# A helical minibinder at the acidic site of a Lysobacter FCP1 homology domain

The surface covered by this binder consisted mostly of loops: a cluster of aspartates, a neighboring stretch with a leucine and exposed backbone, and a largely polar rim. It belonged to an FCP1 homology domain-containing protein from Lysobacter.

Target sequence: MRIAFDIDGTLTPLGRGQFRSSSLPLPMRLVFREPLREGAVALMRELQADGHEVWIYTSSLRSKRYLYLWLLCAGIRLGGVVNATAHANALRGRPVGPSKYPPAFGIDLLVDDCAGVEAEGDRHGFRVVTVDPGDRYWASKVKAACRK

Starting binder, 93 residues: MSAEEIAEKAIKELNKALEEGDLKRGYRLIKKYVKVLNEMYKKGIIDESYVNVGINMEKLAKIALKKNRESEARVAVEKFRNAVSQILKELRQ

Here is the predicted structure of the unmutated complex.
């Protein structure tokens, strides 16, 4: 499967208390300062070992280059990245569209923290697994969704 | 008003805008409260990441509304409300 992850509130925390996370080791931390959620790298490696592709799908303005290198420094070779620009380009000319549209990028499962995105998945016919920032077992939830 | 009371008020206003589908109001609320969050950060009350998420959600909501992309604006308002909800949780520690 091609599995895409949101960033803010899903892979990187809002403040120290949202969920446990780890920064990259020096010297990479000097450039890639954002931490990754505890269990994220292990999950992504496990999914890739099972033959899945790992993608990023973010509504943020982070560049594709930054995202590819950030995850590469964490030991993850991303299969693809959708940022706000790529999303807007794929939906150009549509009068009404969802905040994310995984089918335009061949994405089979979207991992996101936002209930509104899950509701859009129901309306537009794409699969979303919603992971709460406070859920310590979020990686197990994602793995279970990949088996279905 | 205390930081806790400010966060509570922001969440209530953001929830009302979301419930009513008033996303222009939701955007105006983000714009208002990003300034407040920046002041909280300057006082050492909250982490810088909350201000950065707020700035990003403000930009996203503005662009979405200008392009008549209502669902993108809704998610931006919702993520901002979620960020303020996490701030409130931390303040109540």
């Amino acid at each position: 499967m091609r599995i895409a992850f949101d960033i803010d509130g899903t892979l990187t925390p809002l403040g120290r208390g949202q969920f446990r996370s780890s920064s990259l080791p020096l010297p990479m931390r000097l450039v890639f300062r954002e931490p990754l959620r505890e269990g994220a790298v292990a999950l992504m490696r496990e999914l890739q070992a099972d033959g899945h592709e790992v993608w990023i799908y973010t509504s943020s303005l982070r560049s594709k280059r930054y995202l590819y290198l950030w995850l590469l420094c964490a030991g993850i070779r991303l299969g693809g990245v959708v940022n706000a620009t790529a999303h807007a380009n794929a939906l150009r000319g549509r009068p009404v569209g969802p905040s994310k549209y995984p089918p335009a990028f061949g994405i089979d499962l979207l991992v996101d923290d936002c209930a509104g995105v899950e509701a859009e998945g129901d309306r537009h016919g794409f699969r979303v697994v919603t992971v709460d920032p406070g859920d310590r077992y979020w990686a197990s939830k994602v793995k279970a969704a990949c088996r279905k | 008003m205390s930081a806790e009371e400010i966060a509570e008020k922001a969440i209530k206003e953001l929830n009302k805008a979301l419930e009513e589908g008033d996303l222009k109001r939701g955007y105006r609320l983000i714009k208002k409260y990003v300034k407040v969050l920046n002041e909280m950060y300057k006082k050492g009350i909250i982490d810088e990441s909350y201000v950065n998420v707020g700035i990003n959600m403000e930009k996203l909501a503005k662009i979405a509304l200008k392009k008549n992309r209502e669902s993108e604006a809704r998610v931006a308002v919702e993520k901002f409300r979620n960020a303020v909800s996490q701030i409130l949780k931390e303040l109540r520690q």

All structures and outcomes here were computed by a predictive model, not measured, and real binding may differ.

At the start, the binder's helix 3 laid Y50 and V53 against target L14. From helix 4, binder K79 formed salt bridges with target D6, D112 and D113, while binder S71, E72 and V75 met the rim around target S99. Each mutant was compared with the incumbent, the best design up to that point. Mutations always refer to the binder.

## The edges of the interface

D47P+N82D was predicted to be strongly deleterious. Neither binder D47, in the loop before helix 3, nor N82, in helix 4, had held a steady contact, yet the mutant could not be placed reliably on the target. Lost contacts did not explain this, although proline may have restricted the loop, or the new aspartate may have suited the acidic surface poorly.

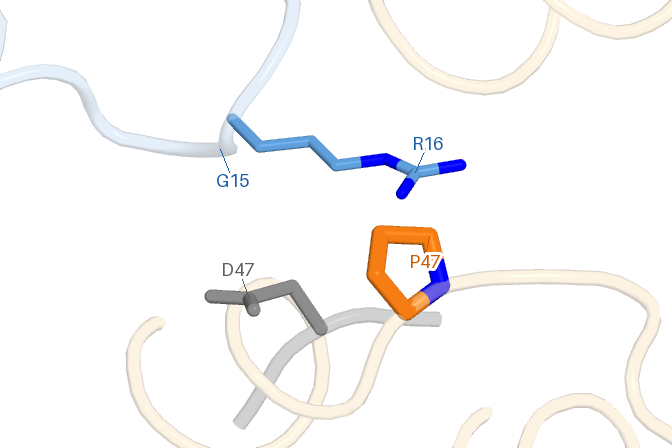
D47P near target G15 and R16, with the old side chain in gray, the new one in orange and target residues in blue. The close-ups each come from a single predicted structure, whose polar contacts are dashed; the discussion ignores those that don't recur across predictions.

Y50W+E72K+E90L scored far below the starting design. Binder Y50 had rested on target L14 and G15, binder E72 had hydrogen-bonded to target H87, and binder E90 had only grazed the target. No dependable binding arrangement emerged for the mutant. The larger ring and the charge reversal were both plausible causes, but their effects could not be separated.

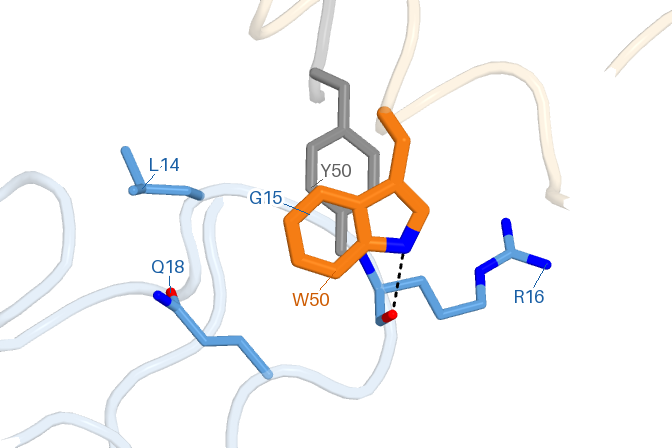
Y50W with target L14, G15, R16 and Q18.

S49M+S71H+A83V was expected to be a much weaker binder. Both serines had hydrogen-bonded to the target's backbone, S49 at G15 and S71 at G97 and S99, while binder A83 had scarcely reached target L14. The mutant's placement was uncertain. Every replacement was larger, so crowding was one possible reason.

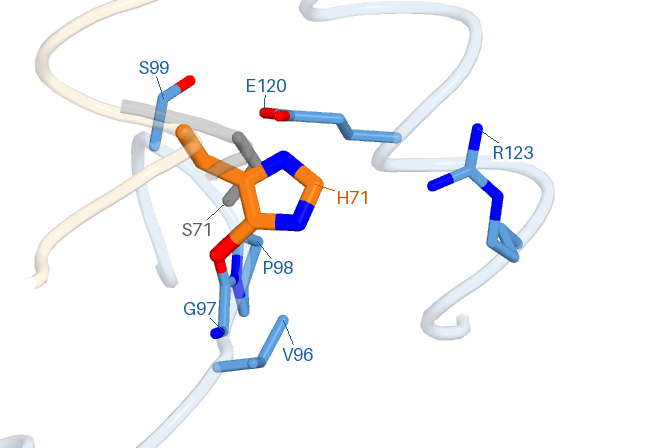
S71H beside the target's V96 to S99 stretch, E120 and R123.

## The aspartate cluster and its surroundings

L60D+E72M+K79R was computed to be unfavorable. Binder R79 kept the lysine's salt bridges and also touched target D8 and L14, but it lay near the like charge of target K100. Binder D60 lost the leucine's packing on target S59, and binder M72 lay against target S59 and S99 without the hydrogen bond to H87. Keeping a positive charge at the cluster was evidently not enough to offset the other changes.

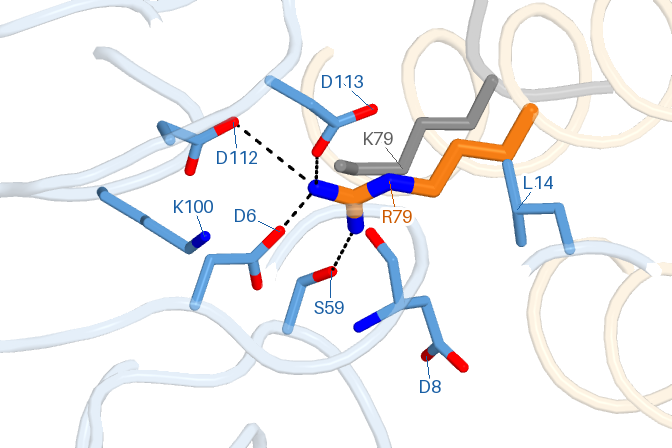
K79R among target D6, D8, K100, D112 and D113.

V75W scored below the starting design. The binder's valine, in helix 4, had sat against target S99, and with tryptophan the complex had no well-defined arrangement. This single mutation suggested that a large ring fitted poorly where the helix passed the rim.

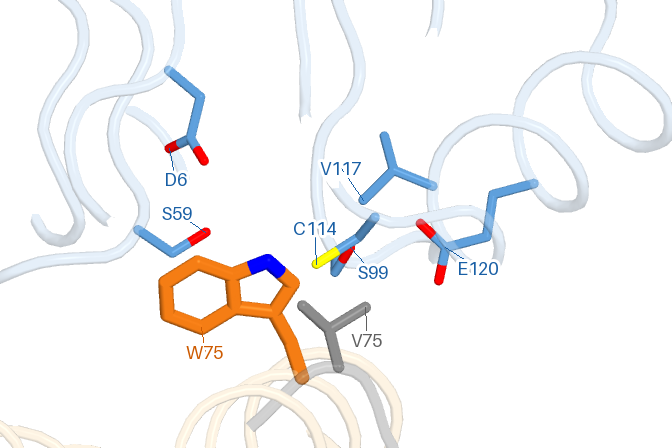
V75W with target S59, S99, C114 and V117.

K79H+A83I was predicted to be strongly deleterious. Binder K79 had bridged the target's aspartates, with binder A83 at the fringe of target L14, and the mutant could not be positioned with confidence. Histidine is shorter than lysine and mostly uncharged at neutral pH, so it probably served the cluster poorly, though the isoleucine may have contributed.

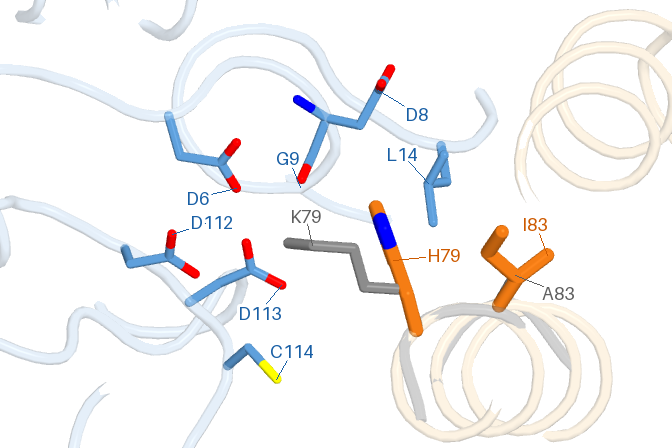
K79H+A83I laid onto the earlier design's pose, with target D6, L14, D112 and D113.

V53H+L60V was predicted to be strongly beneficial and became the incumbent. In helix 3, binder H53 retained the valine's packing on target L14 and extended to D8, whereas binder V60 only brushed target S59. A polar ring plausibly suited the boundary between a leucine and an aspartate, but neither mutation was tested alone. Elsewhere, binder N56 gained packing on target S60, and binder S71 traded contacts with target G97 and P98 for a hydrogen bond to target E120.

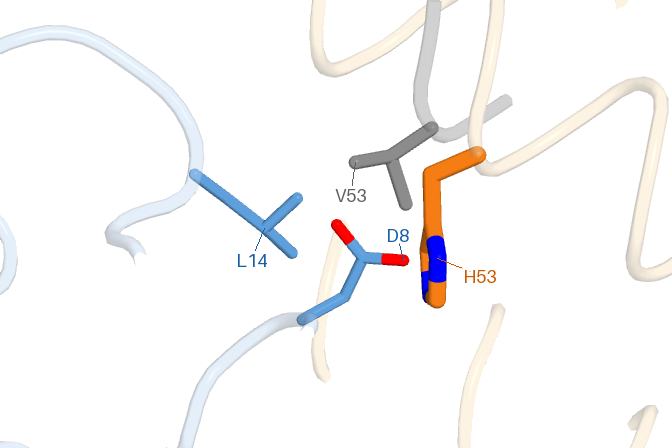
V53H beside target D8 and L14.

## The polar rim

V36I+E72P+V75Q scored far below the new incumbent. Binder V36, in helix 2, had made no lasting contact, while E72 had bonded to target H87 and V75 had rested on target S99 and G116. The mutant had no reliable placement. Proline lacks both a backbone amide hydrogen and a polar side chain, so it may have disturbed helix 4 while also removing the bond to the histidine.

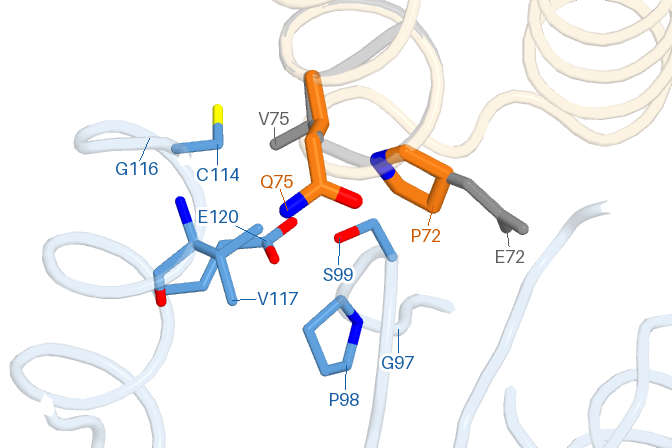
V75Q and E72P laid onto the earlier design's pose, with target P98, S99, G116 and E120.

N56Y+E78F was computed to be highly unfavorable. Binder Y56 still touched target S60 and added R62. Binder F78 stayed on target C114 but could not make the glutamate's hydrogen bond to the backbone of target G116, and binder S71 lost its bond to target R123. The added aromatic surface apparently did not repay these polar losses.

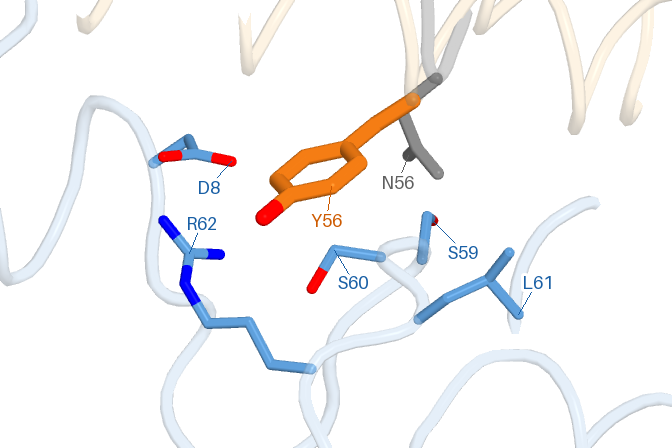
N56Y near target S59, S60, L61 and R62.

N56D+S71D+Q86F was expected to be a weaker binder. Binder D71 formed a salt bridge with target R123 and a hydrogen bond with H124, but sat near target E120, while binder D56 approached target D8. Binder F86 lay on target Q18 as the glutamine had, and binder E78 lost its contacts with target C114 and G116. Repulsion between the acids may have outweighed the new salt bridge.

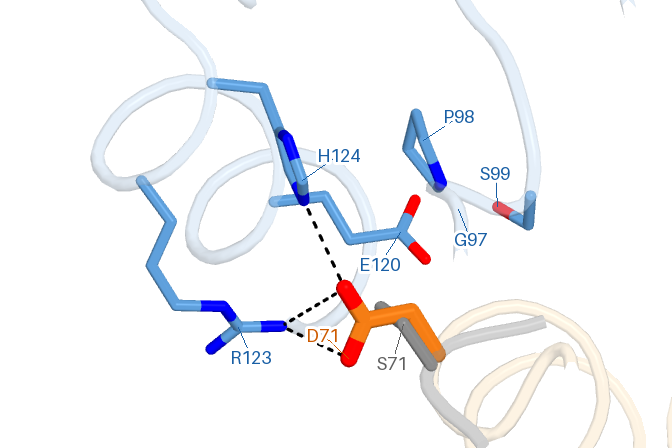
S71D with target S99, E120, R123 and H124.

H53F+V75L+Q86E scored far below the incumbent. Binder F53 still covered target D8 and L14, binder E86 still met target Q18, and binder L75 reached target S99, C114 and V117. Helix 3 gained contacts with target L61, but binder S71 lost its hydrogen bonds to target E120 and R123. A nonpolar ring beside an aspartate, or extra bulk at position 75, could have been responsible.

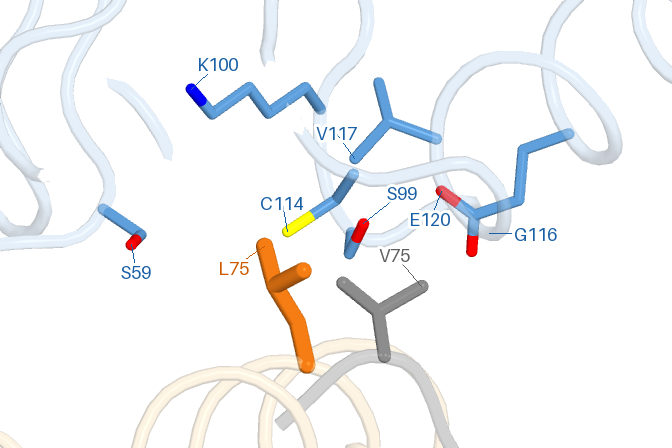
V75L among target S99, C114, G116 and V117.

## The face of helix 3

M57F was computed to be favorable and joined V53H+L60V in the incumbent. The binder's methionine had hardly reached target S59, whereas the phenylalanine settled against target D8 and L14, probably filling space beside binder H53. Binder D47 now engaged target R16, and binder S49 moved its hydrogen bond from the backbone of target G15 to that of L14. The gain came despite some losses, including binder N56's packing on target S60.

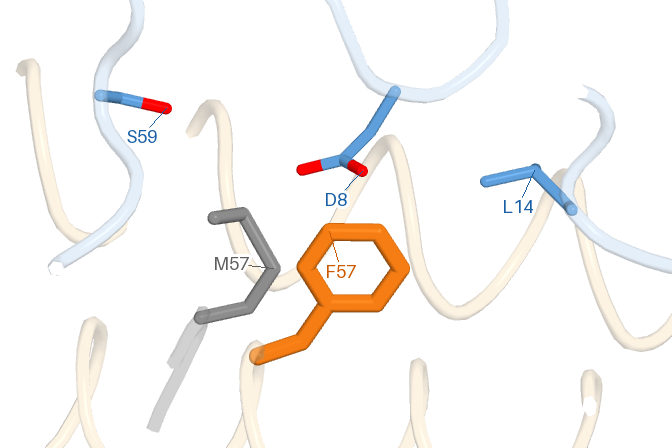
M57F with target D8, L14 and S59.

F57I+E78P was predicted to be strongly deleterious. Neither new residue held a steady contact, so position 57 gave up target D8 and L14 and position 78 gave up target C114. The binder shifted, and its H53 lost a hydrogen bond to target D8. Isoleucine may have lacked the ring's reach, and proline probably strained helix 4.

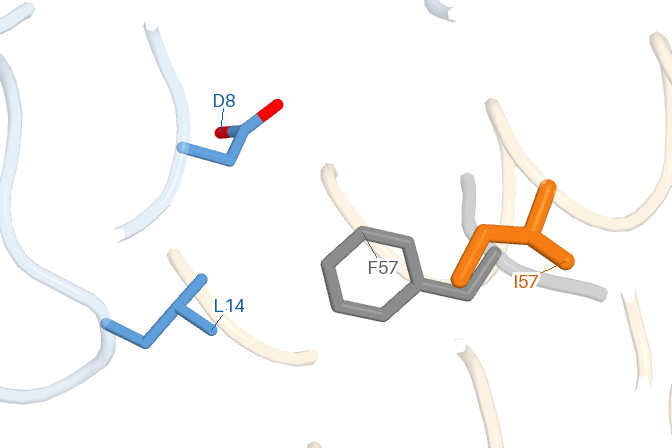
F57I beside target D8 and L14.

V60Y scored below the incumbent. The binder's valine had lightly touched target S59, S60 and L61, and the tyrosine merely skimmed S59. The larger side chain gained no packing, but such faint contacts did not explain the decline.

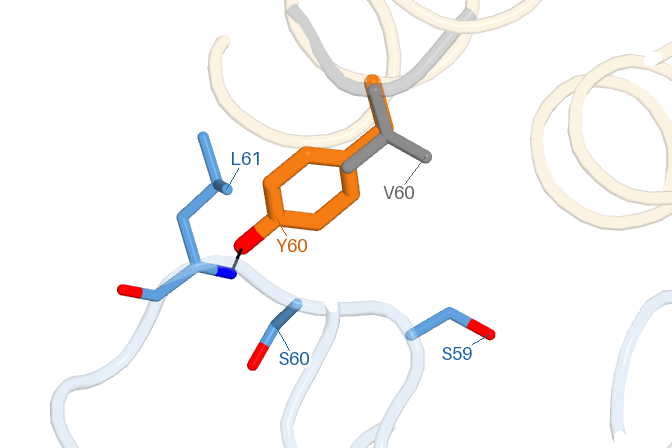
V60Y near target S59, S60 and L61.

## The face of helix 4

V75W+E78N+K79V was computed to be unfavorable. Binder W75 hydrogen-bonded to target S59 and lay on S99 and V117, but binder N78 and V79 made no persistent contact, and the binder moved on the target. Losing the salt bridges to the aspartate cluster was a likely cost, although V75W had also been unfavorable alone in the starting design.

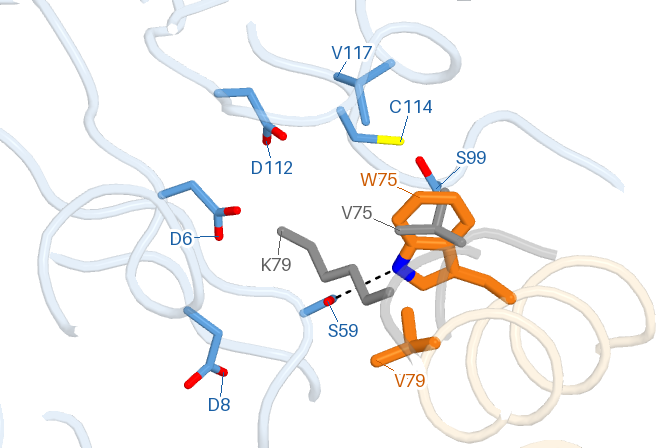
V75W and K79V with target D6, D8, S59, S99, D112 and V117.

S71G+V75G+E78A scored above the incumbent and replaced it. Binder S71 had contacted target G97 to S99, V75 had rested on target S99, C114 and V117, and E78 had touched target C114. Their small replacements made little or no contact. However, binder R74 gained a hydrogen bond to the backbone of target G97, and binder K79 gained packing on target C114. Removing bulk may have let the helix seat better, even though glycine usually destabilizes helices.

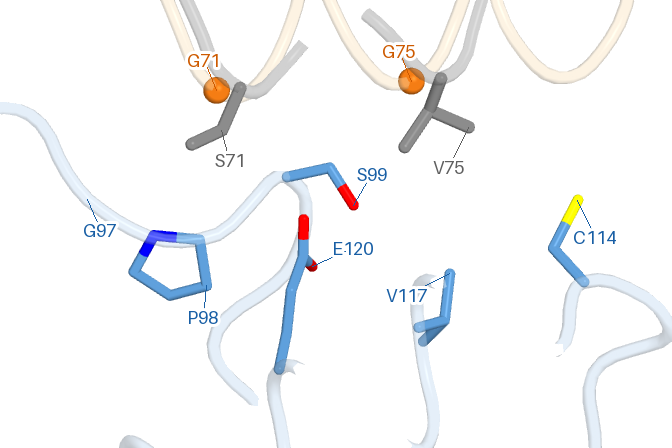
S71G and V75G with target G97, P98, S99, C114 and V117.

L37I+E72D+A78E was expected to be a stronger binder and was also kept. Position 37, in helix 2, had no steady contact before or after, and the shorter D72 preserved the hydrogen bond to target H87. The restored binder E78 lay on target C114 and bonded to the backbone of A115 and G116, at the start of a target helix, where free amide groups tend to welcome a carboxylate. Binder R74 exchanged its bond to target G97 for one to S99. This hinted that the preceding gain had not depended on alanine at 78, though no mutant isolated it.

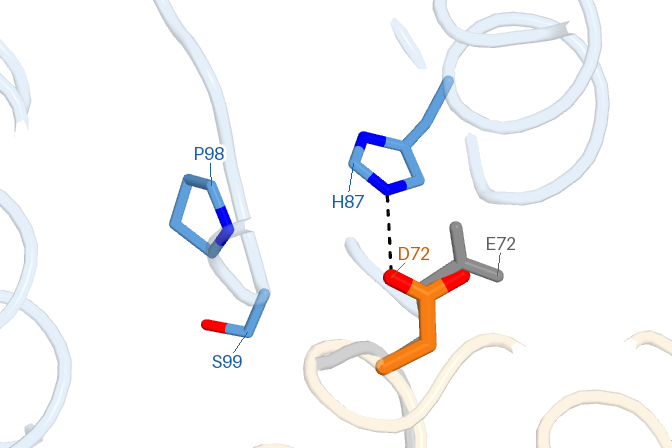
E72D with target H87, P98 and S99.

## The interface as a whole

The best design carried L37I+V53H+M57F+L60V+S71G+E72D+V75G. It scored far above the starting design, and its interface was predicted with confidence.

Final sequence: MSAEEIAEKAIKELNKALEEGDLKRGYRLIKKYVKVINEMYKKGIIDESYVNHGINFEKVAKIALKKNREGDARGAVEKFRNAVSQILKELRQ

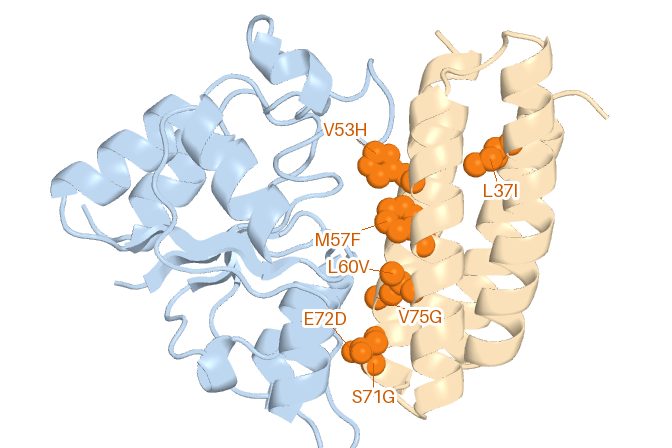
The whole final complex, with the target in pale blue, the binder in pale orange and side chains that differ from the start as orange spheres.

The predictions favored a binder anchored by lysine at 79, reaching target D6, D112 and D113. They also favored rings around target L14: tyrosine at 50, a histidine at 53 able to hydrogen-bond to target D8, and phenylalanine at 57, the only gain traced to a single mutation. Binder D47 and S49 supported this patch through bonds to the target's backbone.

Along the rim, the preferred combination was glycine at binder positions 71 and 75, an acid at 72 for target H87, arginine at 74 for target S99 and E120, and glutamate at 78 for the backbone of target A115 and G116. The clearest things to avoid were large rings at 60 and 75, each unfavorable alone. On the less direct evidence of combined mutations, the predictions also disfavored replacing binder K79, putting proline in helix 4, and adding acids at 56 and 71 beside the target's own.